Scientist: This site on a Bacillales C-type cytochrome mixes water-avoiding rings with polar groups that need hydrogen-bond partners once buried. How does a helical minibinder accommodate both?

The target is: MKKRWLIIPIASLFLVLSACNTSSNKSGDQQQKSSPQLSAEETLFQNHCATCHGGNLEGAFGPALQQTGKKYSKEQILEIIKNGKGSMPSQSFIPEADQEKLATWLSDKK

The starting binder is: SRHELERLLEYLERLADRTQRRIRRFQRDIAMYIRQLAREGGENEPLKRSIRFLIKMAIILIIIFIIIEIRIIQVEDALD

Backbone model:
Amino acid sequence: MKKRWLIIPIASLFLVLSACNTSSNKSGDQQQKSSPQLSAEETLFQNHCATCHGGNLEGAFGPALQQTGKKYSKEQILEIIKNGKGSMPSQSFIPEADQEKLATWLSDKK
Amino acid sequence: SRHELERLLEYLERLADRTQRRIRRFQRDIAMYIRQLAREGGENEPLKRSIRFLIKMAIILIIIFIIIEIRIIQVEDALD
């Protein structure tokens, strides 16, 4: 009889809808809460990629990335990030220097 | 047998927990990008496309989570 809480996912969906109307659209001083235990590249990955590709590069909706450097060059990875590929949308809203850091970091995964 | 149903229940509960954690990650990212879009005046089209994509994926995960929870209920009923 444990864990019959179907309402947890439904309540989570409602919270997303409520977040569209938050009053805190003007809070510029909390954006540097990156973890000190993560490198800059790992923080970028967790913020922009991990949701689809897994926090440990294991894959989810997107493919696993643990061996991306075997499959793609740095330049190919950068183009995929910038322009998208298949069902993965363009990530061109990420600053280009950060896209390059991600591409370099992923190209070392073999 | 009862033993096999108990193992299936444990598997389904772990699967539900993983799925719920993924849903929370999607919600966190969607909220972060919506705040970024609002700071940019609502006009970053690649960002809008990424938000719509994340919402679509989150809905699929929520449907999967509901299916898993229904299976859990069915297995619990079979154990009783």
């Amino acid at each position: 009889m444990k864990k019959r809480w179907l309402i947890i996912p439904i309540a989570s969906l409602f919270l997303v809808l409520s977040a569209c109307n938050t009053s805190s659209n003007k809070s510029g001083d909390q954006q540097q809460k990156s973890s000190p235990q993560l490198s800059a590249e790992e923080t970028l990955f967790q913020n922009h990629c991990a949701t689809c590709h897994g926090g440990n590069l294991e894959g989810a909706f997107g493919p696993a990335l643990q061996q991306t450097g075997k499959k793609y060059s740095k330049e190919q990875i950068l183009e995929i990030i910038k322009n998208g590929k298949g069902s993965m949308p363009s990530q061109s809203f990420i600053p280009e220097a950060d896209q390059e850091k991600l591409a370099t970091w992923l190209s070392d995964k073999k | 047998s009862r033993h096999e149903l108990e193992r299936l229940l444990e598997y389904l509960e772990r699967l539900a927990d993983r799925t719920q954690r993924r849903i929370r990650r999607f919600q966190r990212d969607i909220a972060m990008y919506i705040r970024q879009l609002a700071r940019e005046g609502g006009e970053n089209e690649p960002l809008k496309r990424s938000i719509r994509f994340l919402i679509k994926m989150a809905i699929i995960l929520i449907i999967i989570f509901i299916i898993i929870e229904i299976r859990i209920i069915q297995v619990e009923d079979a154990l009783d």

Colleague: Every structure and outcome here comes from a prediction model, with nothing measured in a lab. Each step edits the parent, the best binder so far, and is compared with it.

Scientist: What do p.Arg39Leu in helix 1 and p.Phe53Tyr in helix 2 do together?

Colleague: The variant is predicted to bind worse. Arg39 has no lasting contact, while Phe53 rests against target Pro89. The variant cannot be placed reliably; tyrosine's hydroxyl may suit that nonpolar spot poorly, but either edit could be responsible.

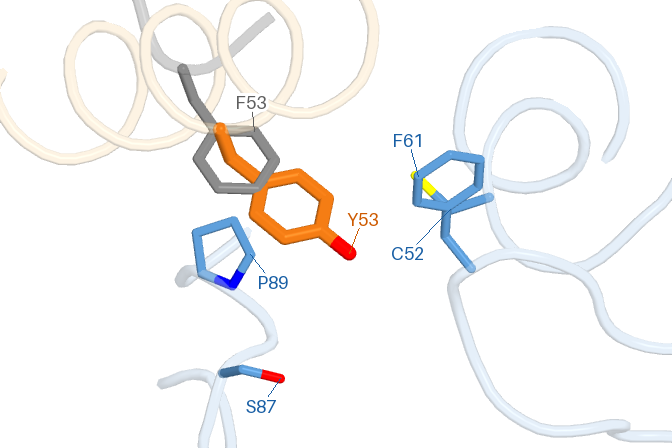
The p.Phe53Tyr edit near target Phe61 and Pro89, with the old side chain gray, the new one orange and target residues blue. These views use one predicted model apiece and draw its polar contacts as dashes; the text counts only contacts that most of the models share.

Scientist: And p.Phe26Leu, in helix 1?

Colleague: Predicted binding is reduced. The parent's ring lies against target Thr51, Cys52 and Phe61. With leucine the docking becomes uncertain, perhaps because a branched chain fits that surface differently.

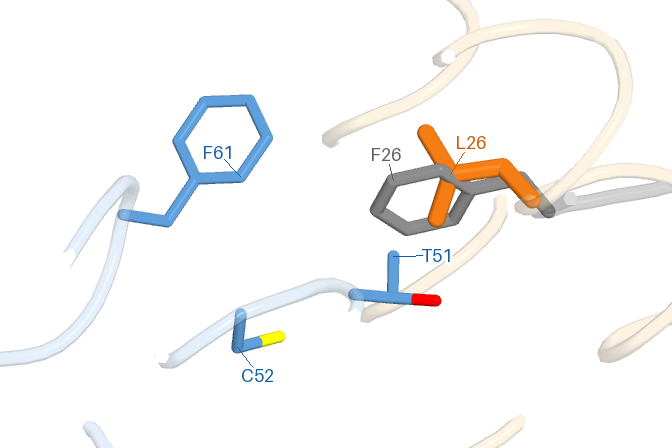
The p.Phe26Leu edit beside target Thr51, Cys52 and Phe61.

Scientist: What about p.Leu47Val, in helix 2?

Colleague: It is expected to be a weaker binder. Leu47 meets target Phe93, and the variant has no dependable placement. Valine is shorter and less favorable in helices, and either property might matter.

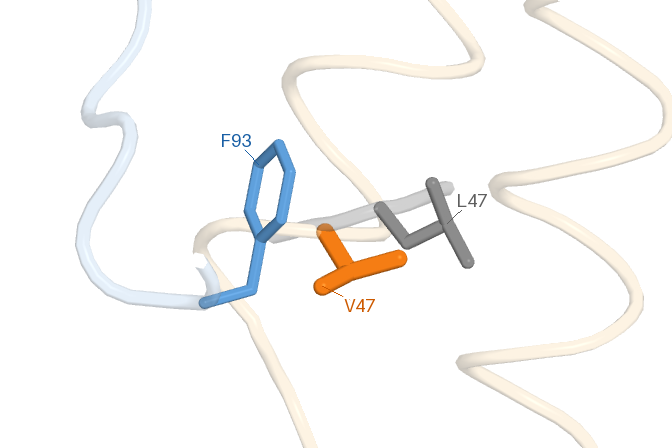
The p.Leu47Val edit beside target Phe93.

Scientist: Suppose p.Phe26Asp comes with p.Ile62Glu in helix 2?

Colleague: Predicted binding is about unchanged. Asp26 keeps target Thr51 but gives up Cys52 and Phe61, while Glu62 grazes target Leu13, as isoleucine does. The contacts don't explain why this pair is tolerated when Leu26 is not, but a ring is apparently not essential there.

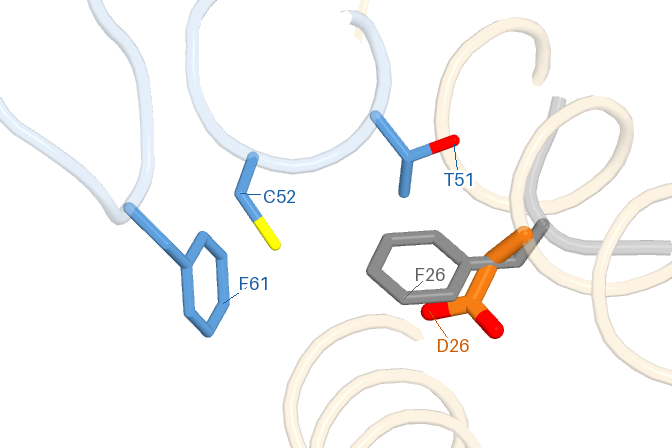
The p.Phe26Asp edit beside target Thr51, Cys52 and Phe61.

Scientist: How does p.Phe26Ile fare with p.Pro46Trp in helix 2?

Colleague: The modelled interface deteriorates sharply. Phe26's ring is gone, and Pro46, which brushes target Ser90, Ser92 and Phe93, becomes much bulkier. Crowding is plausible, but no credible arrangement emerges, and the edits can't be separated.

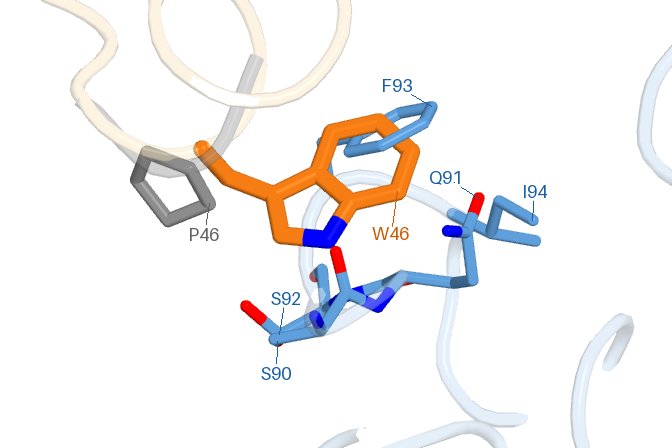
The p.Pro46Trp edit near target Ser90, Ser92 and Phe93, with the variant laid onto the parent's pose.

Scientist: What happens with p.Met57Trp, in helix 2?

Colleague: The predicted binding holds level. Methionine and tryptophan both lean on target Phe61, so the position seems to accept extra bulk without profiting from it.

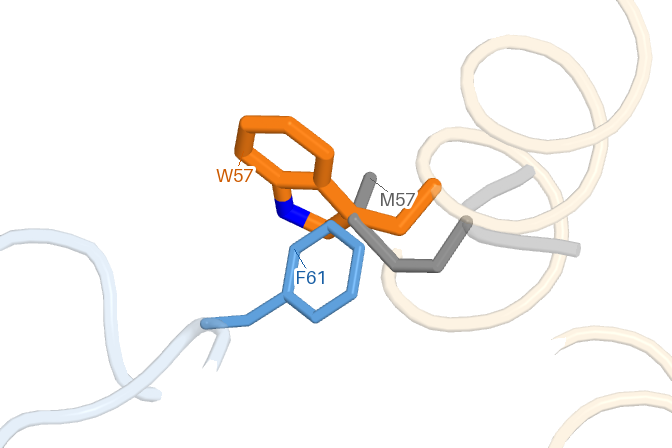
The p.Met57Trp edit beside target Phe61.

Scientist: Then p.Ile62Pro with p.Phe65Leu, both in helix 2?

Colleague: That variant is less likely to bind, by the model. In the parent, Ile62 skims target Leu13 and Phe65 covers target Pro9; afterwards the binder's position is unclear. Proline lacks the backbone NH that a helix uses, so distortion is a possible cause, as is the lost ring.

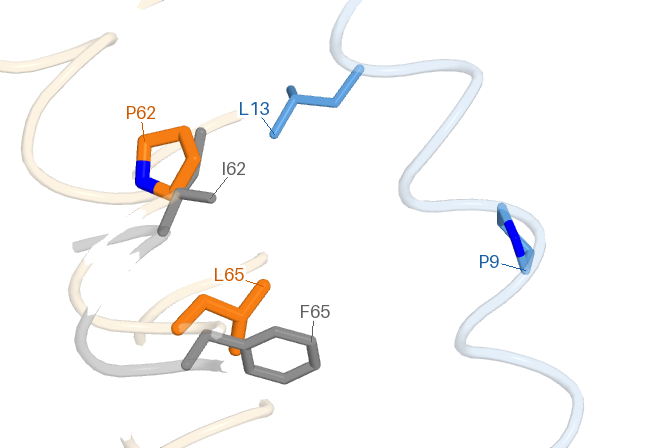
The p.Phe65Leu and p.Ile62Pro edits near target Pro9 and Leu13.

Scientist: And p.Phe53Trp by itself?

Colleague: It is predicted to bind worse. Phenylalanine sits against target Pro89, whereas the tryptophan variant finds no convincing fit. Since this edit stands alone, it suggests the spot is sensitive to ring size or shape.

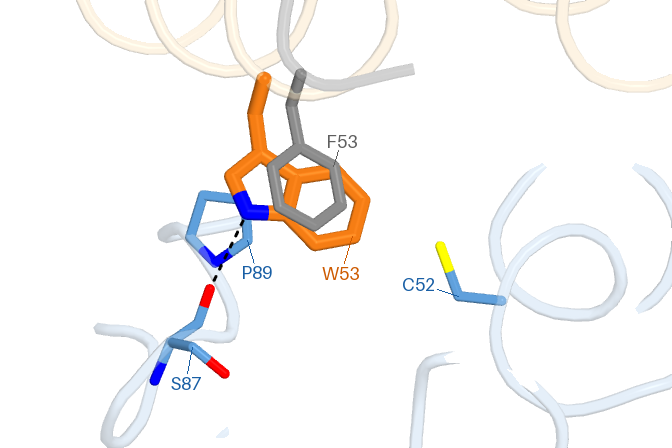
The p.Phe53Trp edit near target Cys52, Ser87 and Pro89.

Scientist: What does p.Met32Arg do, in helix 1?

Colleague: The modelled interface improves, and this becomes the parent. Methionine only grazes target Asn47; arginine lies against it and hydrogen-bonds to its backbone as the binder repositions. A long side chain ending in hydrogen-bond donors probably suits that polar spot.

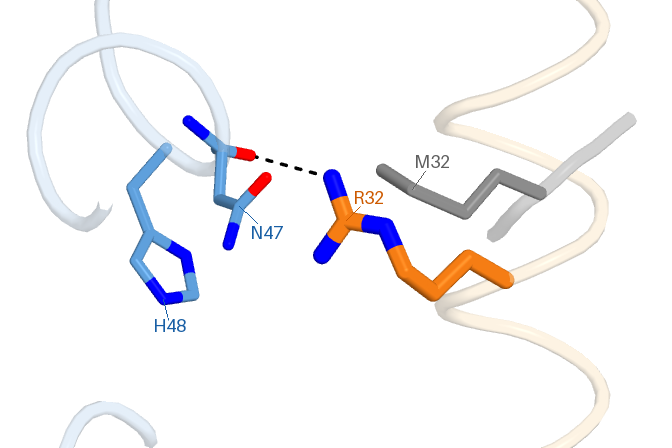
The p.Met32Arg edit beside target Asn47 and His48.

Scientist: How about p.Tyr33Pro, in helix 1, with p.Phe53Leu?

Colleague: Predicted binding is greatly reduced. Tyr33 hydrogen-bonds to target His48 and nestles against it and Phe93, while Phe53 meets target Pro89. Both rings go, and the docking is unresolved. Proline may also bend the helix, though no single cause is isolated.

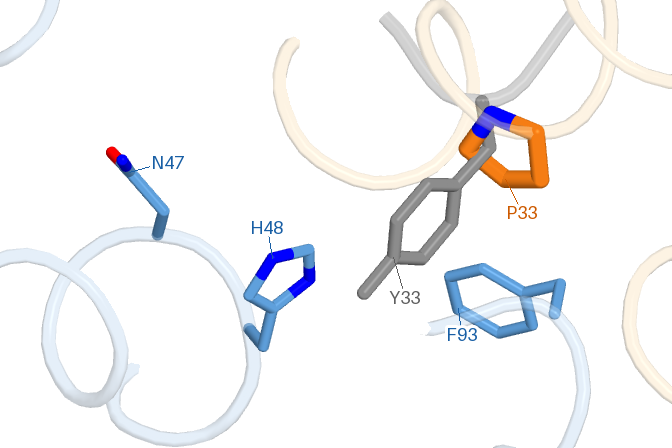
The p.Tyr33Pro edit near target Asn47, His48 and Phe93.

Scientist: What follows from p.Arg32Asn with p.Pro46Asn?

Colleague: This is expected to be a much weaker binder, and it lacks a trustworthy placement. Asparagine may be too short to make arginine's bond to the backbone of target Asn47. Replacing Pro46, lightly touching target Ser90, Ser92 and Phe93, could also disturb helix 2.

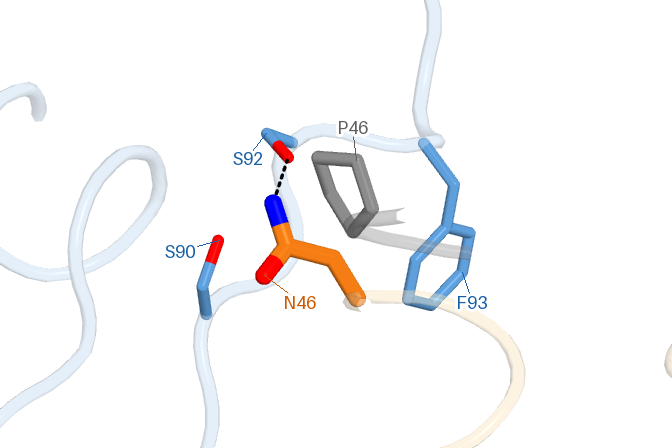
The p.Pro46Asn edit near target Ser90, Ser92 and Phe93.

Scientist: And p.Ile23Phe, in helix 1?

Colleague: Predicted binding stays much the same. The binder moves, but neither side chain engages the target consistently, so the added ring seems to have nothing to offer.

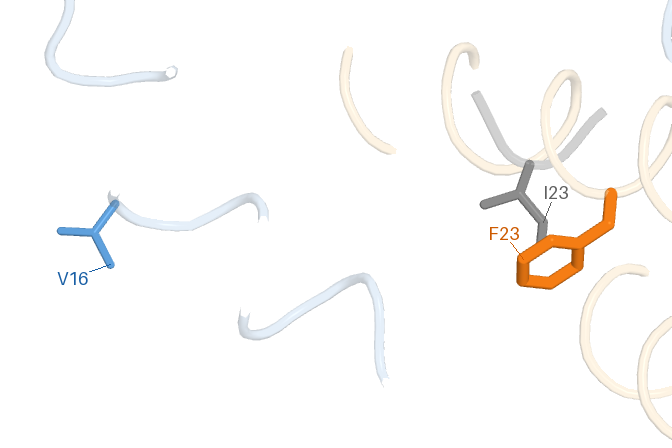
The p.Ile23Phe edit, shown with target Val16.

Scientist: What if p.Tyr33Ser accompanies p.Phe53Tyr?

Colleague: The variant is far less likely to bind, by the model, and its orientation is uncertain. Serine keeps a hydroxyl but probably lacks tyrosine's reach to target His48 and Phe93. The ring facing target Pro89 changes too, so the loss can't be assigned to one edit.

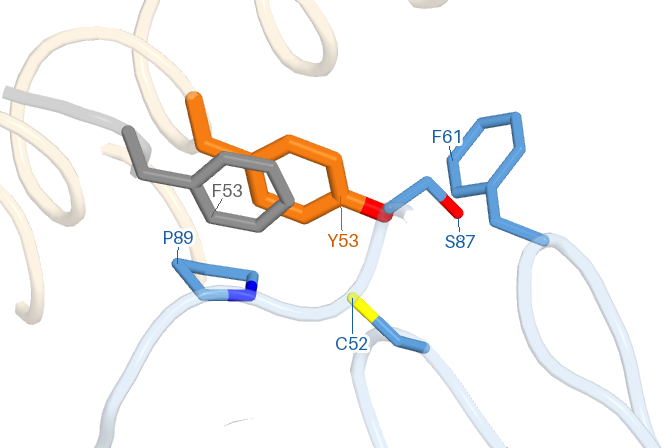
The p.Phe53Tyr edit near target Cys52, Phe61, Ser87 and Pro89.

Scientist: What about p.Ser50Gln, in helix 2?

Colleague: It is predicted to bind better and is carried forward. Glutamine keeps serine's contact with target Phe93 and adds a hydrogen bond to target Gln91, plausibly through its longer reach. Binder Tyr33 also gains a bond to the backbone of target Asn47.

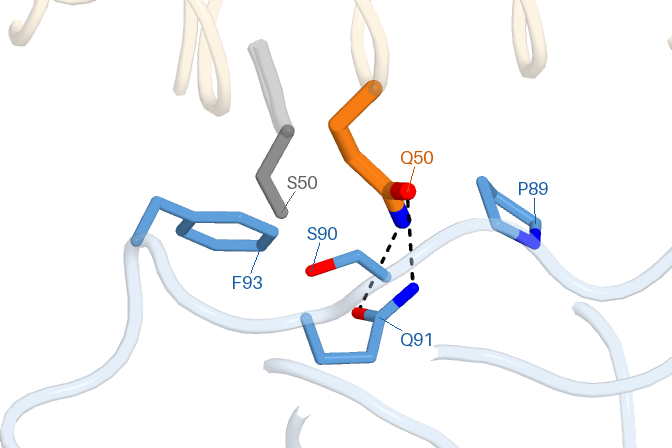
The p.Ser50Gln edit near target Gln91 and Phe93.

Scientist: On that parent, how does p.Phe53Trp do with p.Asp77Trp in helix 2?

Colleague: The modelled interface deteriorates. Trp53 reaches target Cys52 as well as Pro89, but position 77 loses its faint touch on target Met1. The binder moves, and target Arg4 loses a salt bridge with binder Glu69 and contact with binder Ile72. Those losses may outweigh the local gain.

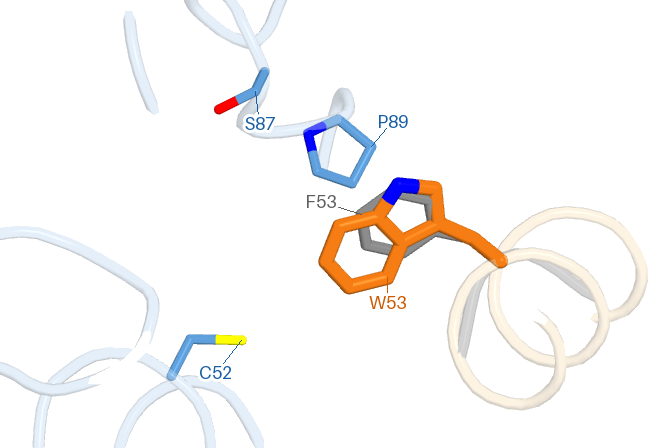
The p.Phe53Trp edit near target Cys52, Ser87 and Pro89, with the old binder laid onto the new pose.

Scientist: And p.Arg25Gln, in helix 1?

Colleague: Predicted binding is essentially unchanged, so the parent stays. Arginine rests on target Ala50 and Thr51, while glutamine just skims Thr51 in an altered docking. That contact appears dispensable.

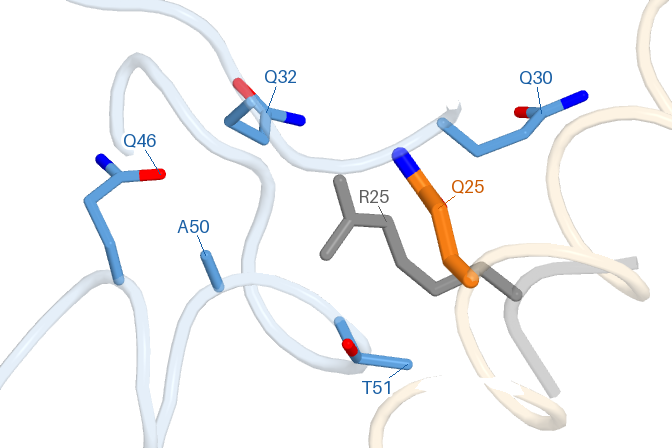
The p.Arg25Gln edit near target Ala50 and Thr51.

Scientist: What comes of p.Glu10Asp, in helix 1, with p.Met57Leu?

Colleague: The result is expected to be a stronger binder, and both edits enter the parent. Position 10 has no regular contact before or after, and Leu57 meets target Phe61 as methionine does. The binder resettles, with Ile72 leaving target Arg4. Less flexible leucine might fit more neatly, but the contacts neither explain the gain nor single out an edit.

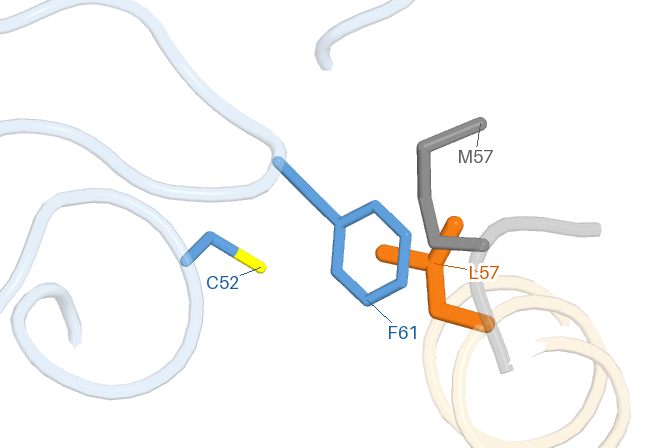
The p.Met57Leu edit beside target Cys52 and Phe61.

Scientist: And p.Asp29Thr in helix 1, with p.Ala58Leu in helix 2?

Colleague: The modelled interface is about as good as before, and neither edit is kept. Threonine preserves aspartate's hydrogen bond to target Thr51, suggesting the charge is optional. Position 58 still has no consistent partner, and binder Ile62 picks up target Pro9 without evident benefit.

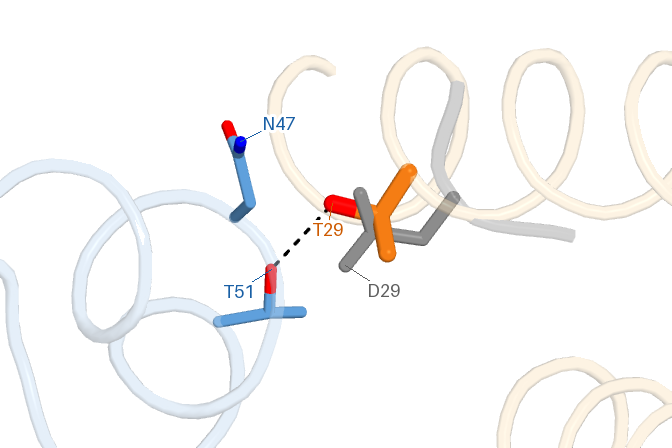
The p.Asp29Thr edit near target Asn47 and Thr51.

Scientist: Which design comes out best overall?

Colleague: The one carrying p.Glu10Asp, p.Met32Arg, p.Ser50Gln and p.Met57Leu. It is predicted to bind far better than the start, with a confidently modelled interface.

Its sequence is: SRHELERLLDYLERLADRTQRRIRRFQRDIARYIRQLAREGGENEPLKRQIRFLIKLAIILIIIFIIIEIRIIQVEDALD

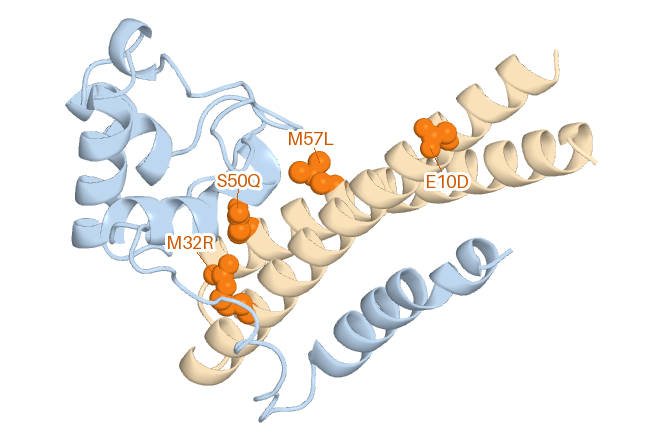
The whole final complex, with the target pale blue, the binder pale orange and side chains that differ from the start as orange spheres.

Scientist: So what does this target want from a binder?

Colleague: The predictions favor nonpolar contacts accompanied by well-placed hydrogen bonds. Binder Leu57, Ile60 and Leu61 gather around target Phe61, Phe53 meets target Pro89, and Leu47 meets target Phe93. Phe26 covers target Thr51 and Phe61, though the needs of that position remain unclear.

For polar partners, they favor long side chains: Arg32 for the backbone of target Asn47, and Gln50 for target Gln91. Tyr33 offers both a ring for target Phe93 and a hydroxyl for target His48, while aspartate or threonine at 29 serves target Thr51.

They argue against shortening Leu47, enlarging Phe53, or putting leucine at 26. More tentatively, since the evidence comes from paired edits, they discourage replacing Tyr33 or Pro46 and introducing proline within either helix.